# Designing a minibinder for alkylmercury lyase

The target is alkylmercury lyase from Actinomycetes.

Target sequence: MRAQLLYFDGCPNWHVADARLREALRMVGSDAKVERVLITTQEQAEHWAFHGSPSLLLDGQDPFAQPGAPVGLSCRLYRTANGVAGSPTMEELVAAIQSASSPQLAENGPQPTRAIRRSRRRSAPLSPL

Starting binder: EETIEEFFRRFAKAFGVPDPREFFENMLAQAGSEEELERVLAGSEEMRRYFRQYLAYRRREAA

Computed backbone of the complex, before any changes:
């Protein structure tokens, strides 16, 4: 599994998300390392489909993506079970990691194209299975 | 006295944000209120200070 934290330096909530993501990976027994990707320009934000800092990608997909979310150099808040916050909760991160590690019939249809569309991704490429 | 336009230029230079008003208004909309915004920015004194400045300008424009 590949875990990436996309961040914009002006929005420091990414520090909390970074710490929580590392702990959540440890709790599920994953050896994945968190790659931090600094976004500094609008062009980079568009390339990464960046919905604001912090964003998380698990195997190239944002598990918290919302339809119609704008792409840009911005700060991002999350609607959590505990209210509006600058990061998902630990439980939400653990659940997202477990979901991304568990293939589901409807979730991961064979979508070889990884366009800039929402969550349709290259997650079905040449699996060695 | 700094105008809101001078403030936006200063903020845009500091952070590379092309539309500071949209940046601030988007964050305020996500938070739902000024009080919630202050709370979620508690970990960033710098950004909290910028938002307080923006909110002061915003109130003057609305008055």
């Amino acid at each position: 599994m590949r875990a990436q934290l996309l961040y914009f330096d002006g929005c420091p909530n990414w520090h909390v998300a970074d710490a929580r993501l590392r702990e959540a990976l440890r709790m599920v027994g994953s050896d994945a390392k968190v790659e931090r990707v600094l976004i500094t320009t609008q062009e980079q934000a568009e390339h990464w489909a960046f919905h604001g800092s912090p964003s998380l990608l698990l195997d190239g997909q944002d598990p918290f993506a919302q339809p119609g979310a704008p792409v840009g150099l911005s700060c991002r808040l999350y609607r959590t079970a505990n209210g509006v916050a600058g990061s998902p909760t630990m439980e939400e991160l653990v659940a997202a990691i477990q979901s991304a590690s568990s293939p589901q019939l409807a979730e991961n249809g064979p979508q070889p194209t990884r366009a800039i569309r929402r969550s349709r991704r290259r997650s079905a490429p040449l699996s060695p299975l | 006295e700094e105008t809101i336009e001078e403030f936006f230029r200063r903020f845009a230079k500091a952070f590379g944000v092309p539309d500071p008003r949209e940046f601030f208004e988007n964050m305020l909309a996500q938070a739902g209120s000024e009080e919630e915004l202050e709370r979620v920015l508690a970990g960033s004194e710098e950004m909290r200070r910028y938002f307080r400045q923006y909110l002061a300008y915003r109130r003057r424009e609305a008055a």

All structures and binding outcomes here are computer predictions, not measurements.

## The binder's loops and second helix

What does V17Y/A31V do to the starting design, our first reference? Both binder residues lie in loops: Val17 rests against target Phe8, and Ala31 grazes target Leu77 and Val84.

Prediction: Binding is much worse, and the variant cannot be placed reliably on the target. Either larger side chain may crowd the interface.

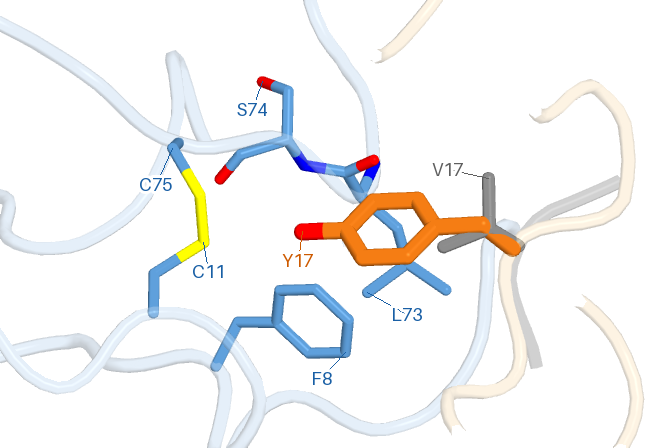
V17Y overlaid on the reference pose near target Phe8 and Cys11, with the old side chain gray, the new one orange and target residues blue. Dashes in these pictures mark polar contacts in a single prediction; only those that persist from model to model count as bonds in the text.

Can F23H preserve the fit of helix 2? Binder Phe23 sits against target Phe8, Cys11, Ser74 and Cys75.

Prediction: The variant binds far worse, with no dependable binding geometry. A smaller, more polar ring probably suits this largely nonpolar patch poorly.

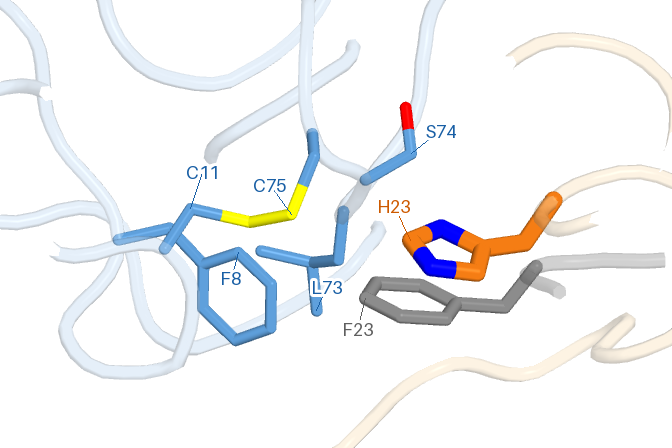
F23H beside target Phe8, Cys11, Leu73, Ser74 and Cys75.

## The binder's third helix and outer surface

Does E35A matter? Binder Glu35, in helix 3, makes no lasting contact with the target.

Prediction: Binding is essentially unchanged. Alanine makes no contact either, so this charge seems dispensable. The reference stays.

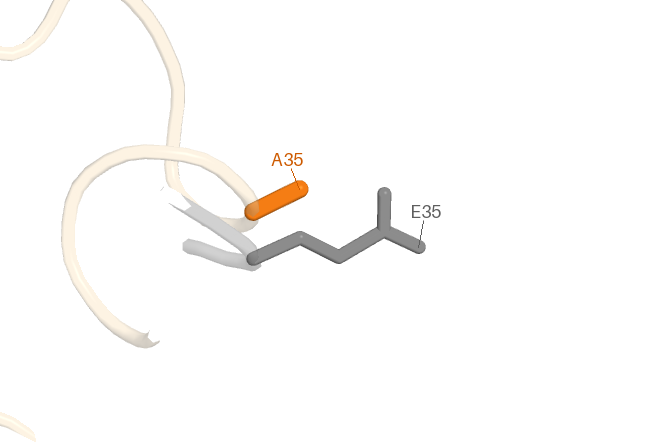
E35A, with no target residue close enough to draw.

What follows from I4L/E45P? Binder Ile4 in helix 1 and Glu45 at the start of helix 4 both lack steady target contacts.

Prediction: This variant binds better and becomes the reference. Neither new residue engages the target, so contacts do not explain the gain. Proline can suit a helix's first turn, but neither mutation can be credited alone.

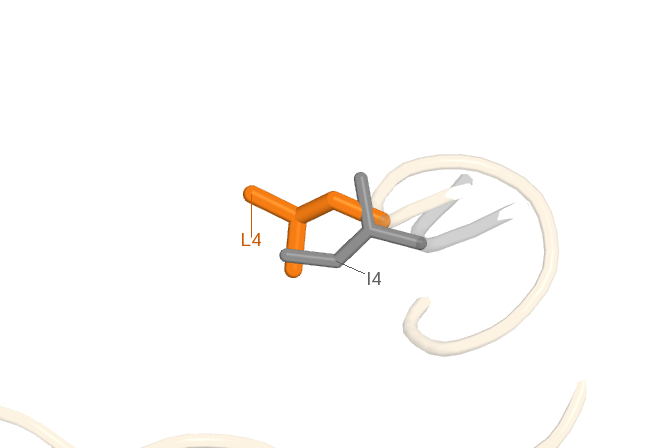
I4L, with no target residue in range.

How does reversing a charge with R39E fare? Binder Arg39, in helix 3, hydrogen-bonds to the backbone of target Val84.

Prediction: Binding is reduced. Glu39 loses the contact, probably because a carboxylate cannot donate a hydrogen bond to a backbone carbonyl.

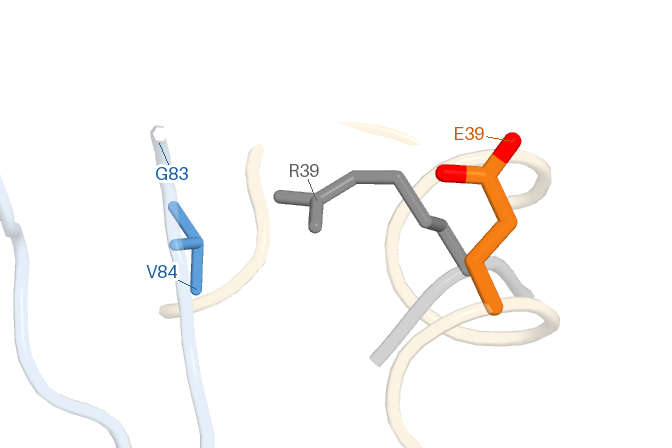
R39E near target Gly83 and Val84.

What about E6G, in helix 1? Binder Glu6 has no persistent target partner.

Prediction: There is little difference, and the reference stays. Gly6 also makes no contact, and although glycine tends to loosen helices, no cost shows here.

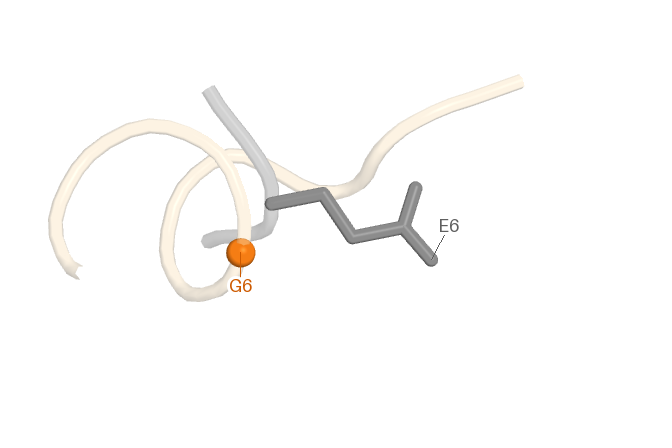
E6G, with no target residue nearby to show.

Does shortening a side chain with E36D register? Binder Glu36, in helix 3, only brushes target Val84.

Prediction: Binding stays about level, so Glu36 remains. Aspartate keeps the charge but loses that faint contact, which apparently contributes little in this reference.

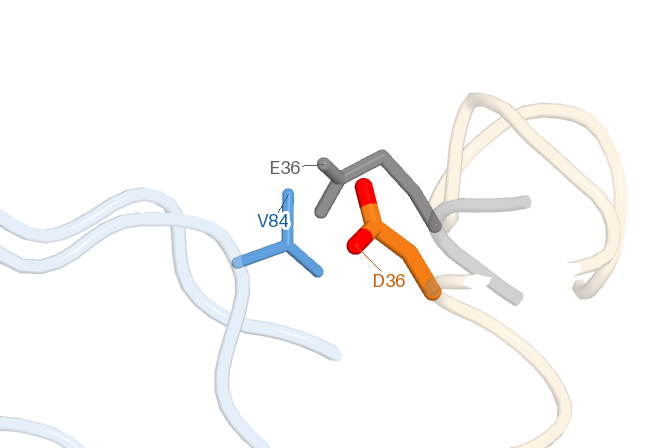
E36D beside target Val84.

How does R39W compare? It puts a large aromatic ring in place of the binder arginine that bonds to target Val84's backbone.

Prediction: The mutation hurts. Like glutamate, tryptophan finds no steady contact, suggesting that arginine's flexible reach and hydrogen-bond donors both matter.

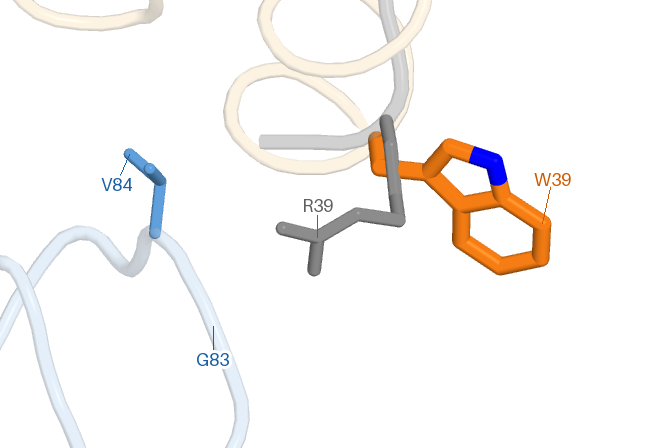
R39W near target Gly83 and Val84.

Is E46T felt at the interface? Binder Glu46, in helix 4, has no regular contact with the target.

Prediction: Binding is much the same, and the mutation is not kept. Thr46 likewise stays out of the interface.

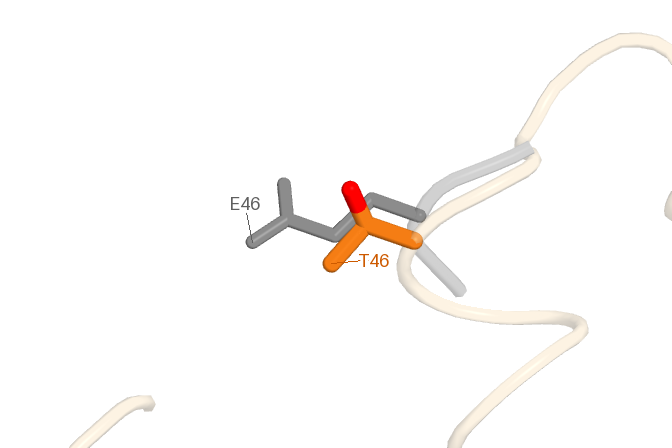
E46T, with no target residue within drawing distance.

## Around target Cys75, Arg76 and Leu77

What happens with Q30D/S44M? Binder Gln30, in helix 2, hydrogen-bonds to the backbone of target Cys75 and Leu77 and lies against Arg76 and Leu77. Binder Ser44, in a loop, touches target Pro12.

Prediction: Binding is greatly reduced, and the model cannot settle on a complex. Aspartate is shorter than glutamine and lacks its amide donor, while methionine may crowd Pro12. Either could be responsible.

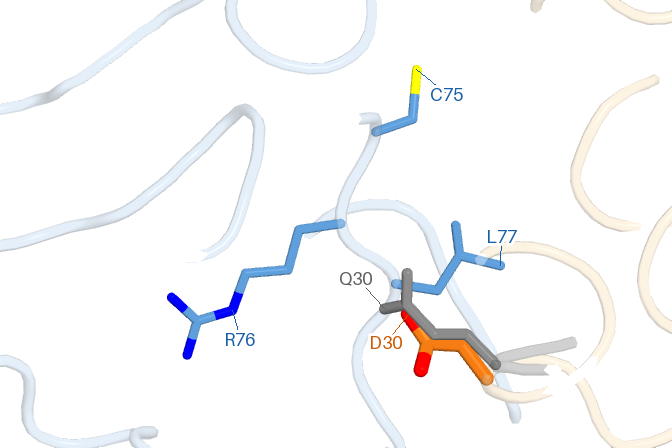
Q30D beside target Cys75, Arg76 and Leu77.

How does M27W/M47T fare? Binder Met27, in helix 2, contacts target Cys75 and Leu77, while Met47, in helix 4, covers target Gly10.

Prediction: The pair binds much worse, leaving the binder's placement uncertain. Tryptophan may be too bulky or threonine too short, and their effects cannot be separated.

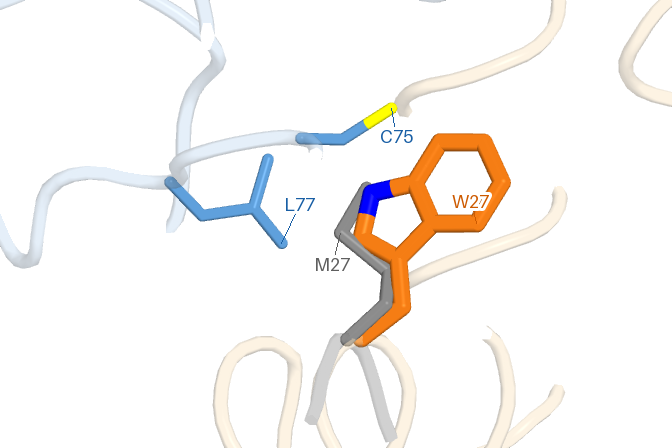
M27W beside target Cys75 and Leu77.

What does A31L do alone? Binder Ala31, just past helix 2, lightly touches target Leu77 and Val84.

Prediction: Binding falls sharply, with no trustworthy arrangement of the chains. Together with the earlier variant containing Val31, this suggests little room for a larger side chain.

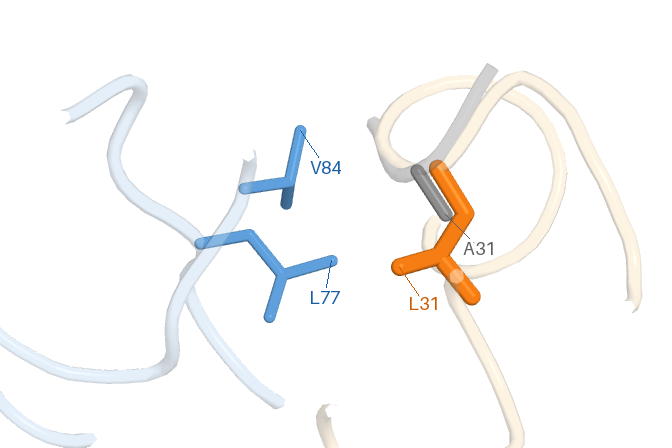
A31L near target Leu77 and Val84.

How does Q30R change things? It replaces the binder amide that bonds to the backbone of target Cys75 and Leu77 with a longer, positive side chain.

Prediction: The variant binds far worse and has no well-defined position on the target. Glutamine's length and its ability to both donate and accept hydrogen bonds probably fit this backbone closely.

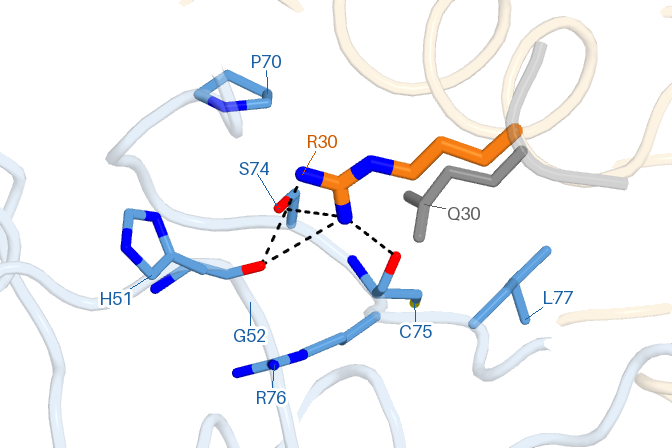
Q30R among target residues including Pro70, Cys75, Arg76 and Leu77.

## Near target Arg79 and Val84

What comes of G32R? Binder Gly32, in the loop between helices 2 and 3, has no stable target contact.

Prediction: Binding is greatly improved, making this the new reference. Arg32 lies against target Arg79 despite their like charges. Elsewhere, binder Pro18, Asn26 and Met27 gain contacts with target Leu73, Pro70 and Ser74, respectively. Binder Phe15, Met27 and Val40 lose theirs with target Phe8, Leu77 and Val84. Arginines can stack, but these scattered changes suggest the benefit may come from a shift in how the whole binder sits.

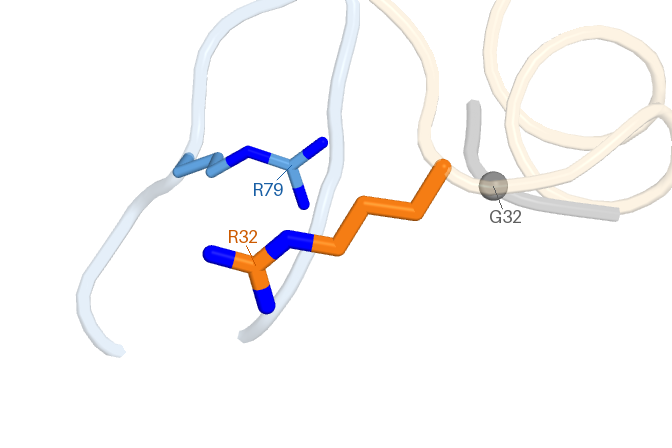
G32R beside target Arg79.

What is the effect of E36Y? In this reference, binder Glu36 forms a salt bridge with target Arg79 and rests on Val84.

Prediction: It hurts badly, and no convincing complex emerges. Tyrosine adds bulk and removes a negative charge that may offset the neighboring arginines. The earlier, neutral E36D kept that charge and was made before G32R.

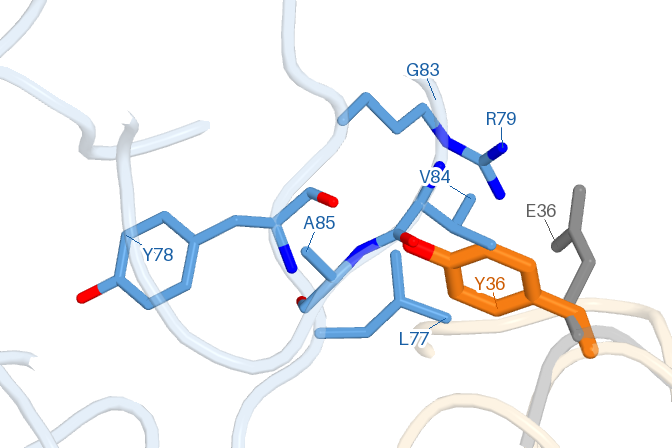
E36Y overlaid on the reference pose near target Leu77, Arg79 and Val84.

Does L37V make a difference? Binder Leu37, in helix 3, makes only glancing contact with target Leu77.

Prediction: The variant binds better and takes over as the reference. Val37 still just skims Leu77, but binder Phe23 gains a backbone hydrogen bond to target Ser74, and binder Leu41 meets target Pro12. Binder Met27 and Met47 lose contact with target Ser74 and Cys75, respectively. The smaller side chain may let the helices settle differently.

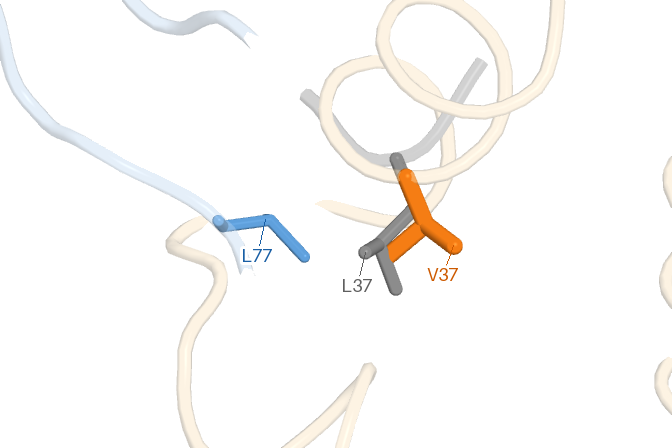
L37V beside target Leu77.

## Around target Gly10 and Pro70

What does F15W/Q30K do? Binder Phe15, in helix 1, covers target Gly10. Binder Gln30 now touches target Pro70, Arg76 and Leu77, bonds to the backbone of Cys75 and Leu77, and has a backbone hydrogen bond with Arg79.

Prediction: Binding is much reduced. Trp15 still covers Gly10, but Lys30 keeps only the Pro70 and Arg79 contacts. The binder's Phe23 bond to target Ser74 and Leu41 contact with target Pro12 also disappear. Losing glutamine's amide is a plausible cause, as with Q30R, though Trp15 may contribute.

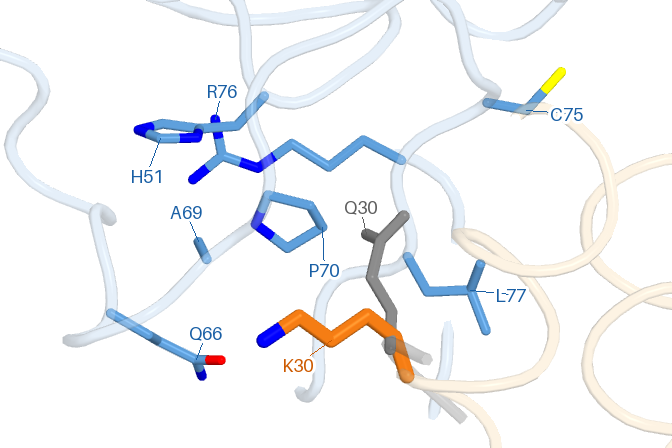
Q30K among target residues including Pro70, Cys75, Arg76 and Leu77.

What does lengthening an amide with N26Q do? Binder Asn26, in helix 2, lies against target Pro70.

Prediction: Binding is about the same, so Asn26 stays. Gln26 hydrogen-bonds to the backbone of target Pro70 and Gly72 and touches both, as well as Ser74. The added contacts bring no clear gain, perhaps because ordering a longer side chain has a cost.

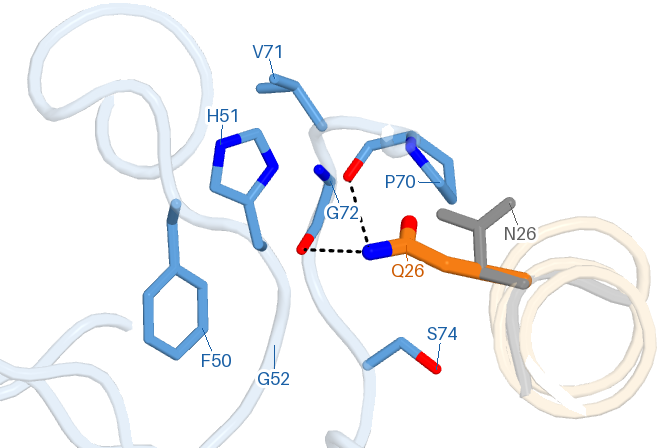
N26Q near target Pro70, Gly72 and Ser74.

How does N26V/R32W fare? Binder Asn26 contacts target Pro70, and binder Arg32 lies against target Arg79.

Prediction: Binding is far worse, and the binder cannot be positioned with confidence. Valine's branching may disturb helix 2, or tryptophan may not fit the loop. Either mutation could account for the loss.

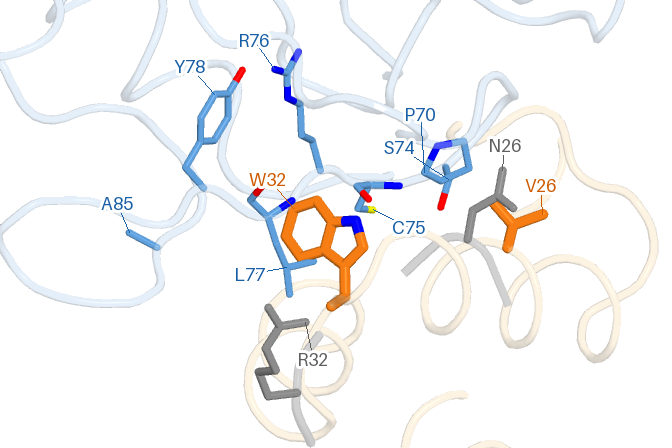
N26V/R32W overlaid on the reference pose near target Pro70, Ser74, Cys75, Arg76 and Leu77.

## The whole interface

The best design carries I4L/G32R/L37V/E45P. It is predicted to bind far better than the starting design, and its interface is modelled with confidence.

Final binder: EETLEEFFRRFAKAFGVPDPREFFENMLAQARSEEEVERVLAGSPEMRRYFRQYLAYRRREAA

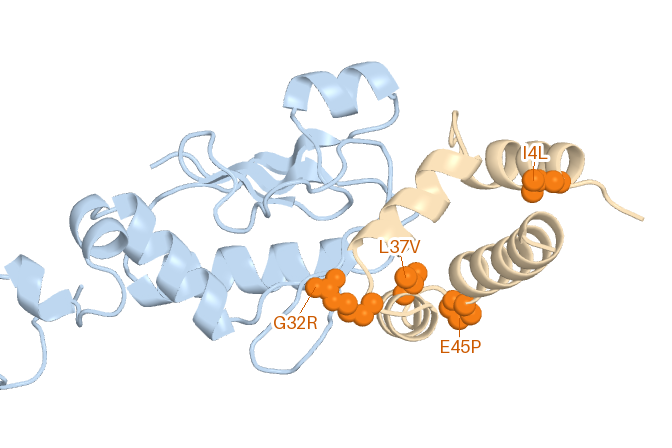
The final complex, with the target pale blue, the binder pale orange and side chains that differ from the start as orange spheres.

What does this target want from a binder? The predictions favor a nonpolar ring at binder position 23, against target Phe8, Cys11 and Leu73 through Cys75, and glutamine's neutral amide at 30, bonding to the backbone of target Cys75 and Leu77. Near target Arg79, they favor binder Arg32 alongside an acidic residue at 36, with a small alanine at 31 and valine over leucine at 37. Binder Arg39 outperformed glutamate and tryptophan before G32R, although it has no steady contact in the final model.

Binder Phe15, Val17, Pro18, Met27, Val40, Leu41, Ser44 and Met47 supply further, mostly nonpolar packing, but none was tested alone. Position 26 accepts either amide. Positions 6, 35 and 46 tolerate the changes tried, and Leu4 with Pro45 is expected to help as a pair. The predictions argue against histidine at 23, charged residues at 30, added bulk at 31 and tyrosine at 36.